Designing a minibinder against a Campylobacter phosphatase family protein

The target is a Ser/Thr protein phosphatase family protein from Campylobacter, possibly a single domain of it. The binder has 65 residues.

Target sequence: MIILHISDIHYDKALLSEIKNRNYDVLCISGDLLAEPGCTPINVQINEIISILKKVKKPLFIASGNHDLDGKWLRKIKKAHLGGENEKIKNIKIGVVNFGCDDFSKFKKCDVLVTHVPPFGSKTAICSQSGNDLGDKILAKAIKKGQISPRYILCGHIHNPMTNYEIFEKINILNASCKAYDIDIQDFL

Starting binder: QSDAILHFFDEKGEPVVFDVPLSDLPAARKFREEYKAAKTDEERKALLEKFLKEHPHVRDLAAEQ

The predicted pose of the binder on its target:
């Protein structure tokens, strides 16, 4: 199963075109779809993004980010799984963590979590320019307490992380950092 | 320039993770298919060495850990 993982789109039309041009089984978006502030009016951005995403025929999972307003505009994409939702695709349970989530109990059995922010303490959360850890402390605490133990956390938020990929607390953390990634989720080939 | 990350697990459950220029992505996908179809560790090693030699802008992120 191939997951296309995209994050931090910020209305970049080249990155949006990856949605149409890539071959994948599932689309996971780790937030910041809008460019706010930006040159293009927000309603124009929303209408164009909705039009693109409504044409996706594959399963679709979208975590909203800190630049996506309240995220309610994503509800116009009826097929999308949004914050707080999960779904099983073949044998893989995929959950979407809502922005600002403080209770991870519903994600206990998820194999893949789509988040916006990586866990605090991961190198994927550390800005390479400032050295600041911009990770989610509540998410990191849920991991360390064993409340969740997914195989993957697919995230974004930090555009220049120290690394795009890290095994953190036995979890594969992938920060897409304004890129599009193919993820081949298979039982250990 | 936009890059992609190619990520999959090998036969031992170890991550294979590349940062790939978009121009190399078709070759990287072909490499992944060939790598997964290989039957011996020698074949997989030879495929990897050939792929990285032919695509010098690909970064092996797992090796950078």
């Amino acid at each position: 199963m191939i997951i296309l993982h995209i994050s931090d789109i910020h209305y970049d039309k080249a990155l949006l075109s990856e949605i149409k041009n890539r071959n994948y089984d599932v689309l996971c978006i780790s937030g910041d779809l809008l460019a706010e502030p930006g040159c293009t009016p927000i309603n124009v951005q929303i209408n164009e993004i909705i039009s693109i995403l409504k044409k996706v025929k594959k399963p679709l999972f979208i975590a909203s980010g800190n630049h996506d307003l309240d995220g309610k505009w994503l509800r116009k994409i009826k097929k999308a799984h949004l914050g707080g939702e999960n779904e099983k695709i073949k044998n893989i349970k995929i959950g979407v963590v809502n922005f600002g989530c403080d209770d991870f109990s519903k994600f206990k059995k998820c194999d893949v979590l789509v988040t916006h922010v990586p866990p605090f303490g991961s190198k994927t959360a550390i800005c390479s320019q400032s050295g600041n850890d911009l990770g989610d402390k509540i998410l990191a605490k849920a991991i360390k307490k064993g409340q969740i133990s997914p195989r993957y956390i697919l995230c974004g938020h930090i555009h220049n992380p120290m690394t795009n990929y890290e095994i953190f607390e036995k979890i594969n953390i992938l920060n897409a950092s304004c890129k599009a990634y193919d993820i081949d989720i298979q039982d250990f080939l | 320039q936009s890059d992609a990350i190619l990520h999959f697990f090998d036969e031992k459950g170890e991550p294979v993770v590349f940062d790939v220029p978009l121009s190399d992505l078709p070759a990287a996908r072909k490499f992944r298919e060939e790598y997964k179809a290989a039957k011996t560790d020698e074949e997989r090693k030879a495929l990897l060495e050939k792929f990285l030699k032919e695509h010098p802008h690909v970064r092996d992120l797992a090796a950078e850990q």

The site centres on the target's strand from Lys179 to Ile185. Other strands supply Tyr152, Tyr165 and Ile167, a helix supplies Glu18, and loops supply Arg22, Arg151 and Gln186.

Nothing here is measured: structures and binding effects all come from computation. Each mutant is built from and compared with the reference, the best design so far. The first reference is the starting binder, which the model cannot place reliably on the target. All swaps are in the binder, and target residues are identified as such.

1. Ala4 to Met, in the first strand, has a neutral predicted effect. The longer side chain leaves the binder's placement just as uncertain, and the reference stands.

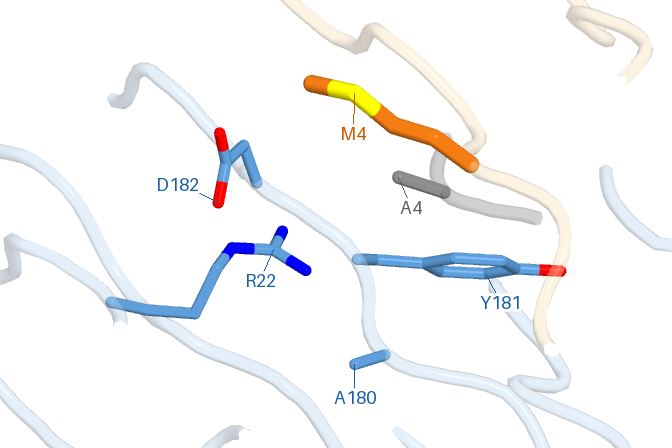
Ala4 to Met near target Arg22, Tyr181 and Asp182, with the old side chain gray, the new one orange and target residues blue. Throughout, dashed lines are the polar contacts of just the one model drawn; some don't hold up in repeat predictions, and the text doesn't count them.

2. Arg29 to His, in the first helix, makes no real difference to the prediction. His29 hydrogen bonds to target Asp182, but this brings no overall gain, so Arg29 stays.

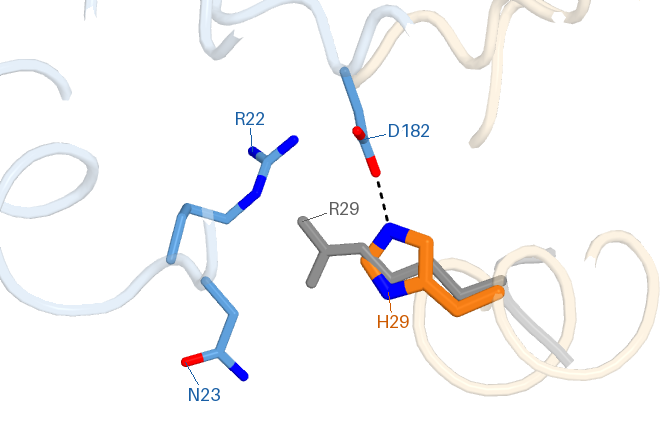
Arg29 to His near target Arg22, Asn23 and Asp182.

3. Asp3 to Gln, Leu25 to Ala and Leu61 to Met are together predicted to be neutral. Gln3, in the first strand, grazes target Ala180 and Tyr181, while the loop residue Met61 brushes target Asn164 and Tyr165. Ala25, in the helix, makes no lasting contact. The reference is unchanged.

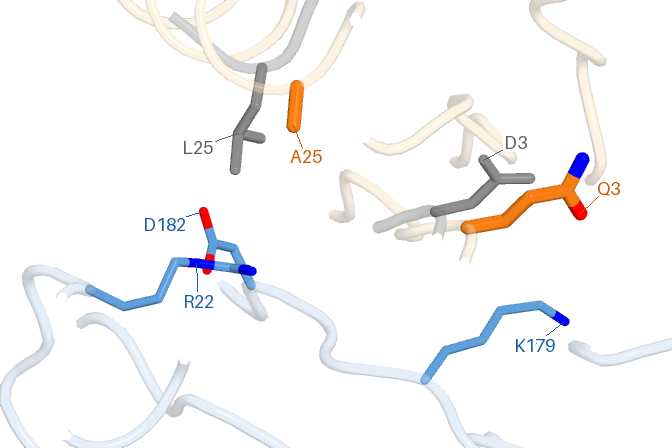
Asp3 to Gln and Leu25 to Ala near target Arg22, Lys179 and Asp182.

4. Ile5 to Ala, Leu25 to Asp and Arg32 to Met have a negative predicted effect and are dropped. The swaps trim a hydrophobic strand residue and make the helix more acidic. Neither design docks convincingly, so contacts cannot explain the decline.

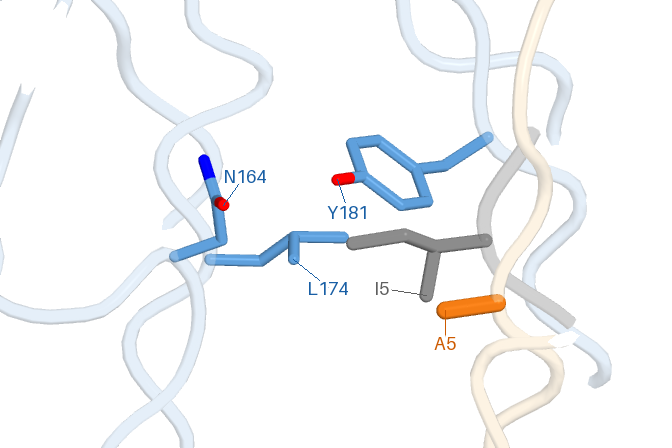
Ile5 to Ala near target Asn164, Leu174 and Tyr181.

5. For Asp3 to Leu with Phe9 to Tyr, the predicted effect is positive, and this mutant becomes the reference. The first strand now has a defined place. Leu3 rests on target Tyr181, and its backbone hydrogen bonds to target Arg22 and to the backbone of target Asp182. Tyr9 lies against target Arg151 and Asp187, hydrogen bonding to the arginine. Leucine plausibly suits an aromatic surface better than aspartate, and tyrosine adds a hydroxyl, but the credit cannot be divided.

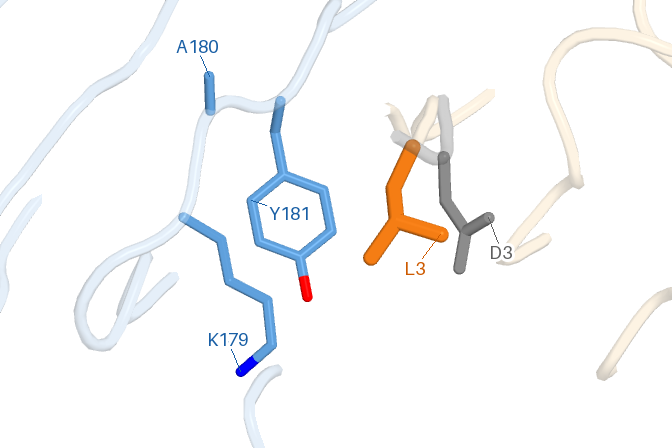
Asp3 to Leu near target Lys179, Ala180 and Tyr181, with the old binder laid onto the new pose.

6. Ser2 to Asp, Val17 to Trp and Arg32 to Ile give a strongly negative predicted effect, and the defined binding mode disappears. In the reference, which stands, Ser2 skims target Glu18 and Arg22, and Val17 in the second strand meets target Tyr165. Arg32 forms a salt bridge with target Asp184 and hydrogen bonds to its backbone. Losing that charge pair, crowding position 17 or putting an acid near target Glu18 could each contribute.

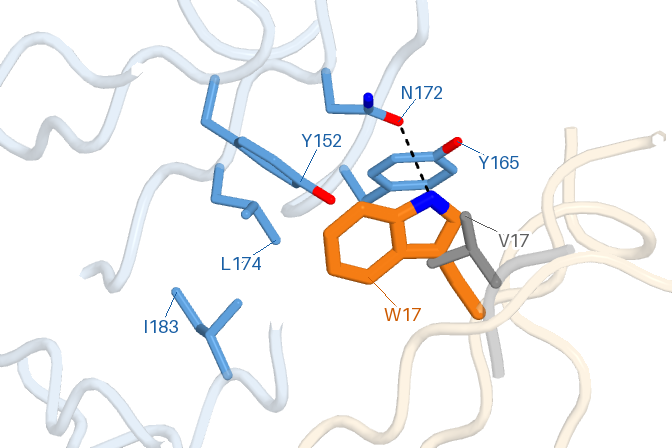
Val17 to Trp near target Tyr152, Tyr165 and Ile183.

7. Val20 to Met, in the second strand, has a positive predicted effect and is carried forward. Neither side chain holds a contact with the target. Elsewhere, Tyr9 gains a hydrogen bond to target Asn172, while Arg32, Lys36 and Gln65 each lose an interaction. The contacts do not explain the gain, which may be indirect.

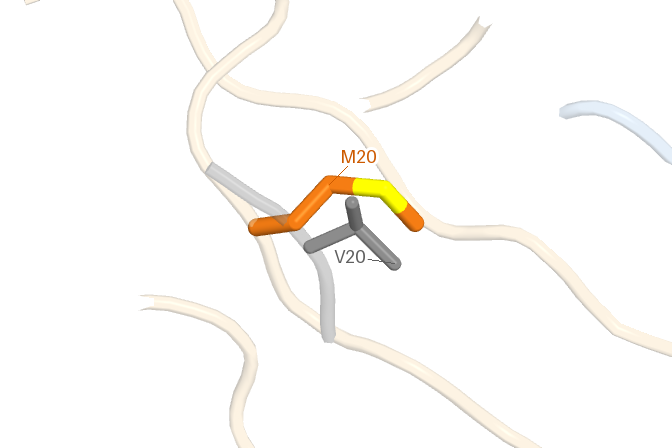
Val20 to Met, with no target residue close enough to be drawn.

8. The predicted effect of Leu3 to Ser, Ala4 to Glu and Leu22 to Arg is strongly negative, and all are discarded. Ser3 still touches target Tyr181 but loses target Lys179 and Arg22. Glu4 brings an acid beside target Asp182. Binder Arg22, in the helix, bridges to that aspartate but also approaches the target's own Arg22, where leucine had packed against both. The binder shifts and the Arg32 salt bridge breaks, perhaps because of these like-charge pairs.

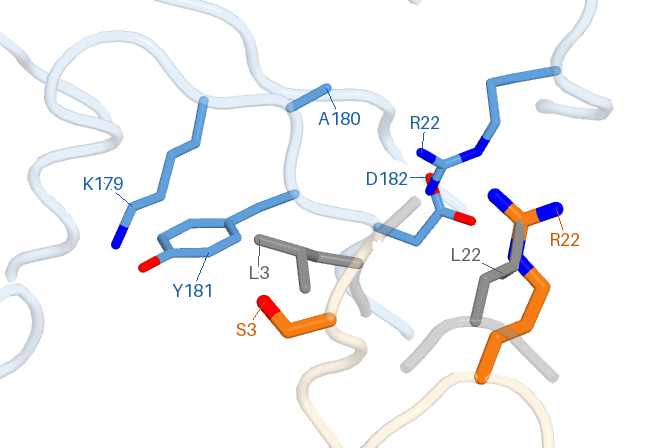
Leu3 to Ser and Leu22 to Arg near target Arg22, Tyr181 and Asp182.

9. Ser2 to Arg, in the N-terminal loop, is positive in the prediction and joins the reference. Serine's hydrogen bond to target Glu18 gives way to a glancing contact with target Tyr181. Further along, Leu6 and Arg32 gain contacts with target Asp184 and Gln65 regains target Glu166, although Leu3, Ala4 and His7 each lose one. The benefit may come from this resettling, since Arg2 itself touches so little.

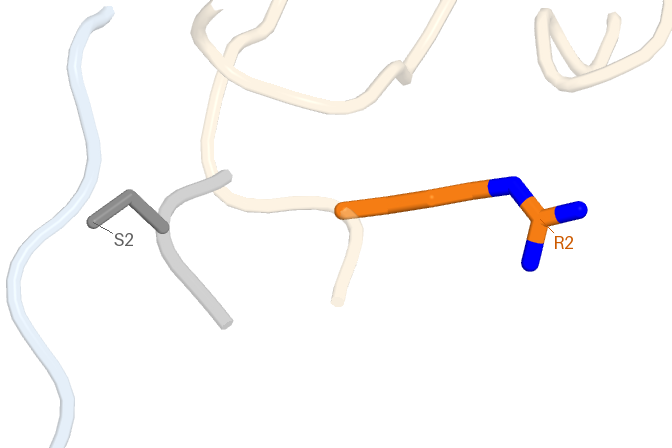
Ser2 to Arg, with the old binder laid onto the new pose and no target residue close enough to be drawn.

10. Asp10 to Asn, in the first strand, has a large negative predicted effect, so the aspartate stays. Neither residue steadily touches the target. Arg2 gains a salt bridge to target Glu18, but Arg29 and Arg32 each lose a contact with target Asp184. Asp10 may support the binder's own structure, though its contacts offer no explanation.

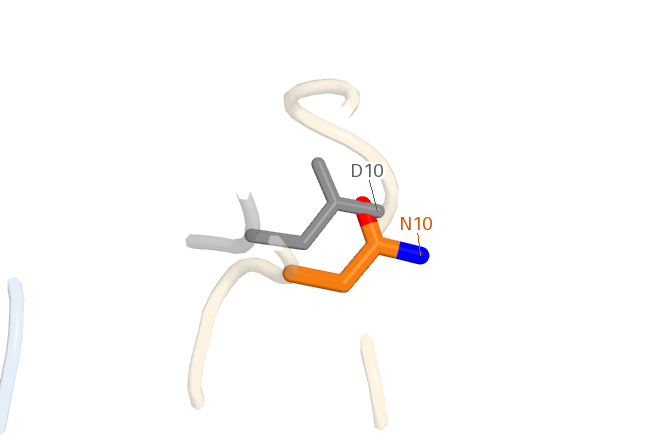
Asp10 to Asn, with no target residue close enough to be drawn.

11. With Leu3 to Glu, the predicted effect is sharply negative. Leucine lies across target Lys179 and Tyr181, whereas the glutamate mutant has no reliable placement. This lone swap suggests that the patch prefers nonpolar packing to an acid, despite the lysine. Leu3 is retained.

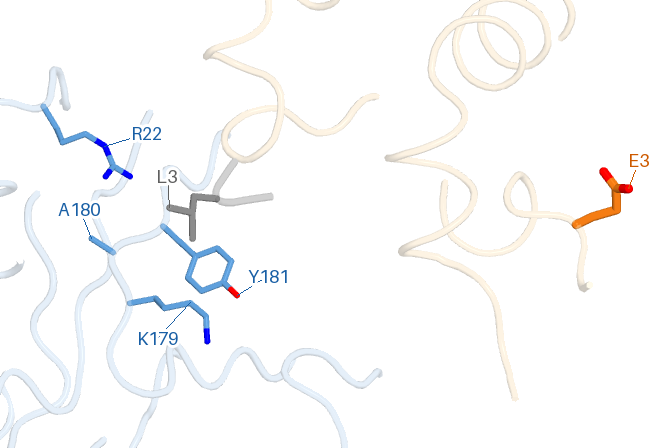
Leu3 to Glu near target Lys179 and Tyr181, with the mutant laid onto the reference pose.

12. Leu3 to Tyr and Gln65 to Arg together have a strongly negative predicted effect and are not kept. Tyr3 preserves leucine's contacts and adds a backbone bond to target Ala180. At the C-terminus, Gln65 packs along target Tyr165, Glu166 and Ile167 and hydrogen bonds to the isoleucine's backbone; Arg65 keeps none of this. That loss is a plausible cause, but the ring at position 3 may also matter, and the helix loses contacts with target Asp184.

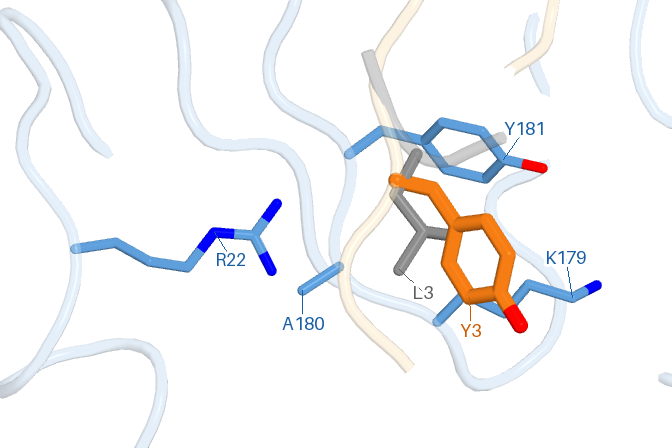
Leu3 to Tyr near target Arg22, Lys179 and Tyr181.

13. Leu25 to Asn, Arg32 to Tyr and Leu61 to Val prove heavily negative in the prediction, leaving the reference in place. The mutant no longer docks convincingly. Leu25 has only light contacts in the reference, and Leu61 rests on target Tyr165. Tyrosine cannot replace the Arg32 salt bridge to target Asp184, which makes that swap a likely contributor.

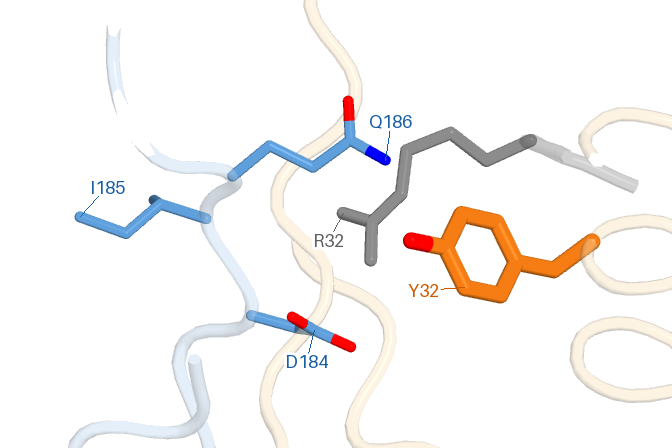
Arg32 to Tyr near target Asp184, Ile185 and Gln186, with the mutant laid onto the reference pose.

14. Tyr9 to His with Leu61 to Phe has a large negative predicted effect and is set aside. Tyr9 packs against target Arg151 and Phe188, whereas His9 touches target Asp187 instead. Phe61 keeps leucine's contact with target Tyr165. The smaller ring at position 9 may fill its site less well, though new contacts elsewhere and losses at Arg29, Arg32 and Gln65 blur the picture.

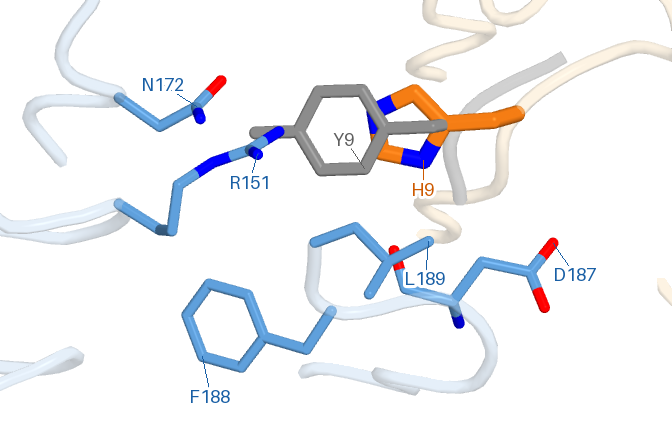
Tyr9 to His near target Arg151, Asp187 and Phe188.

15. For His7 to Val, Tyr9 to Asp and Leu22 to Glu, the predicted effect is strongly negative, and the reference holds. Val7 keeps histidine's packing on target Tyr152 and its backbone bond to target Asp184. Asp9 trades aromatic packing for a salt bridge with target Arg151, and Glu22 puts a like charge beside target Asp182. The binder shifts, costing Ile5, Leu6 and Arg29 contacts with the target's strand. One new charge pair apparently cannot offset these losses.

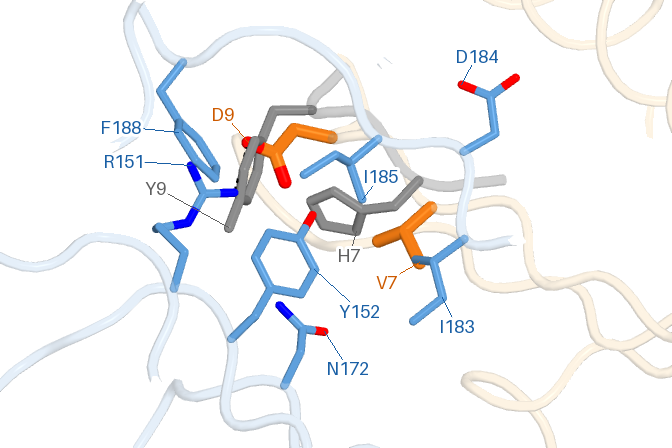
His7 to Val and Tyr9 to Asp near target Arg151, Tyr152 and Asp184.

16. Leu3 to Phe, Leu6 to Ile and Leu25 to Phe are predicted to be markedly negative and are dropped. The binder's placement becomes uncertain, along with the packing of Leu3 on target Lys179 and Tyr181 and of Leu6 on target Asp184. All three replacements are hydrophobic, which suggests that shape matters too.

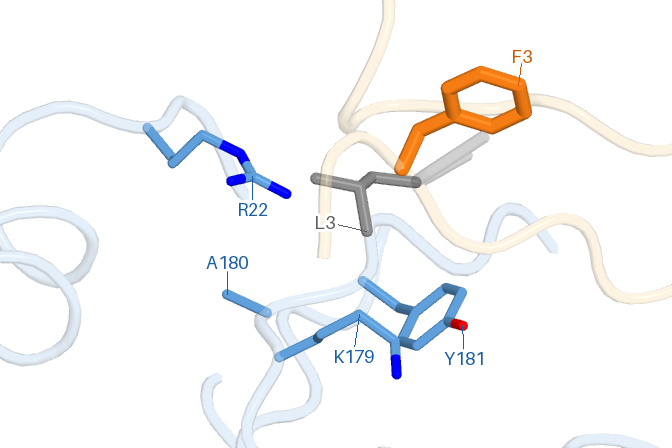
Leu3 to Phe near target Lys179 and Tyr181, with the mutant laid onto the reference pose.

17. His7 to Ala, Asp19 to Leu and His57 to Ser have a positive predicted effect, and all enter the reference. Ala7 keeps histidine's contacts with target Tyr152 and Asp184 and adds a backbone bond to target Gln186. In the second strand, Leu19 reaches target Tyr181, where aspartate had no steady contact. Position 57, in a loop, makes no lasting contact either way. Arg2 gains a salt bridge to target Glu18, while Leu3 leaves target Lys179. Longer strand pairing and extra nonpolar packing could both help, but neither is tested alone.

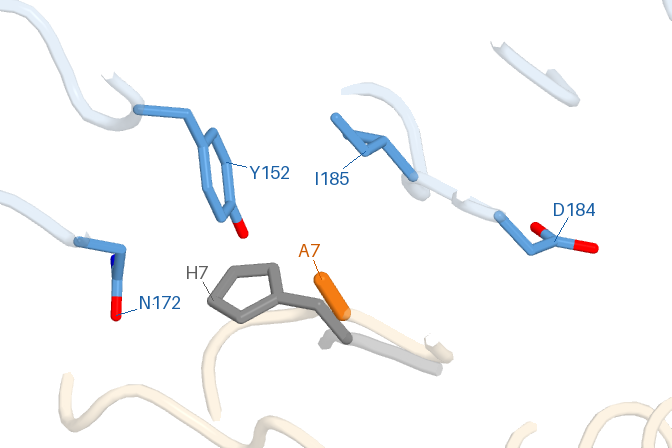
His7 to Ala near target Tyr152, Asn172 and Asp184.

This last mutant is the best overall, with a confidently modelled interface and a predicted effect far more positive than the start. It carries Arg2, Leu3, Ala7, Tyr9, Leu19, Met20 and Ser57.

Final binder: QRLAILAFYDEKGEPVVFLMPLSDLPAARKFREEYKAAKTDEERKALLEKFLKEHPSVRDLAAEQ

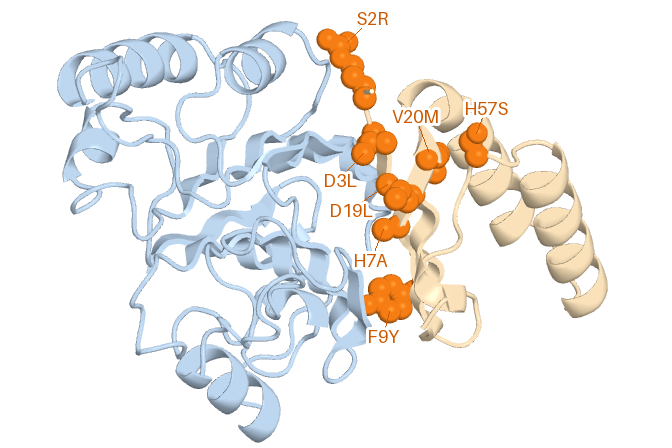
The final complex, with the target pale blue, the binder pale orange and side chains that differ from the start as orange spheres.

The predictions favor a binder strand that pairs, through the backbones of positions 3, 5 and 7, with target Asp182, Asp184 and Gln186. Aliphatic side chains at 3, 5 and 19 cover target Tyr181, alanine suffices at 7, and tyrosine at 9 meets target Arg151, Tyr152 and Asn172. On the helix, Leu22 packs against target Asp182, while Arg29 and Arg32 complement target Asp184. Val17, Leu61 and Gln65 gather on target Tyr165. Arg2 is favored, as are Met20 and Asp10 despite their lack of steady target contacts.

The clearest things to avoid are glutamate at 3 and asparagine at 10. On weaker evidence from combined swaps, the predictions also disfavor acids beside target Asp182, charges at 22, large rings at 3 or 17, and giving up Tyr9, Arg32 or Gln65.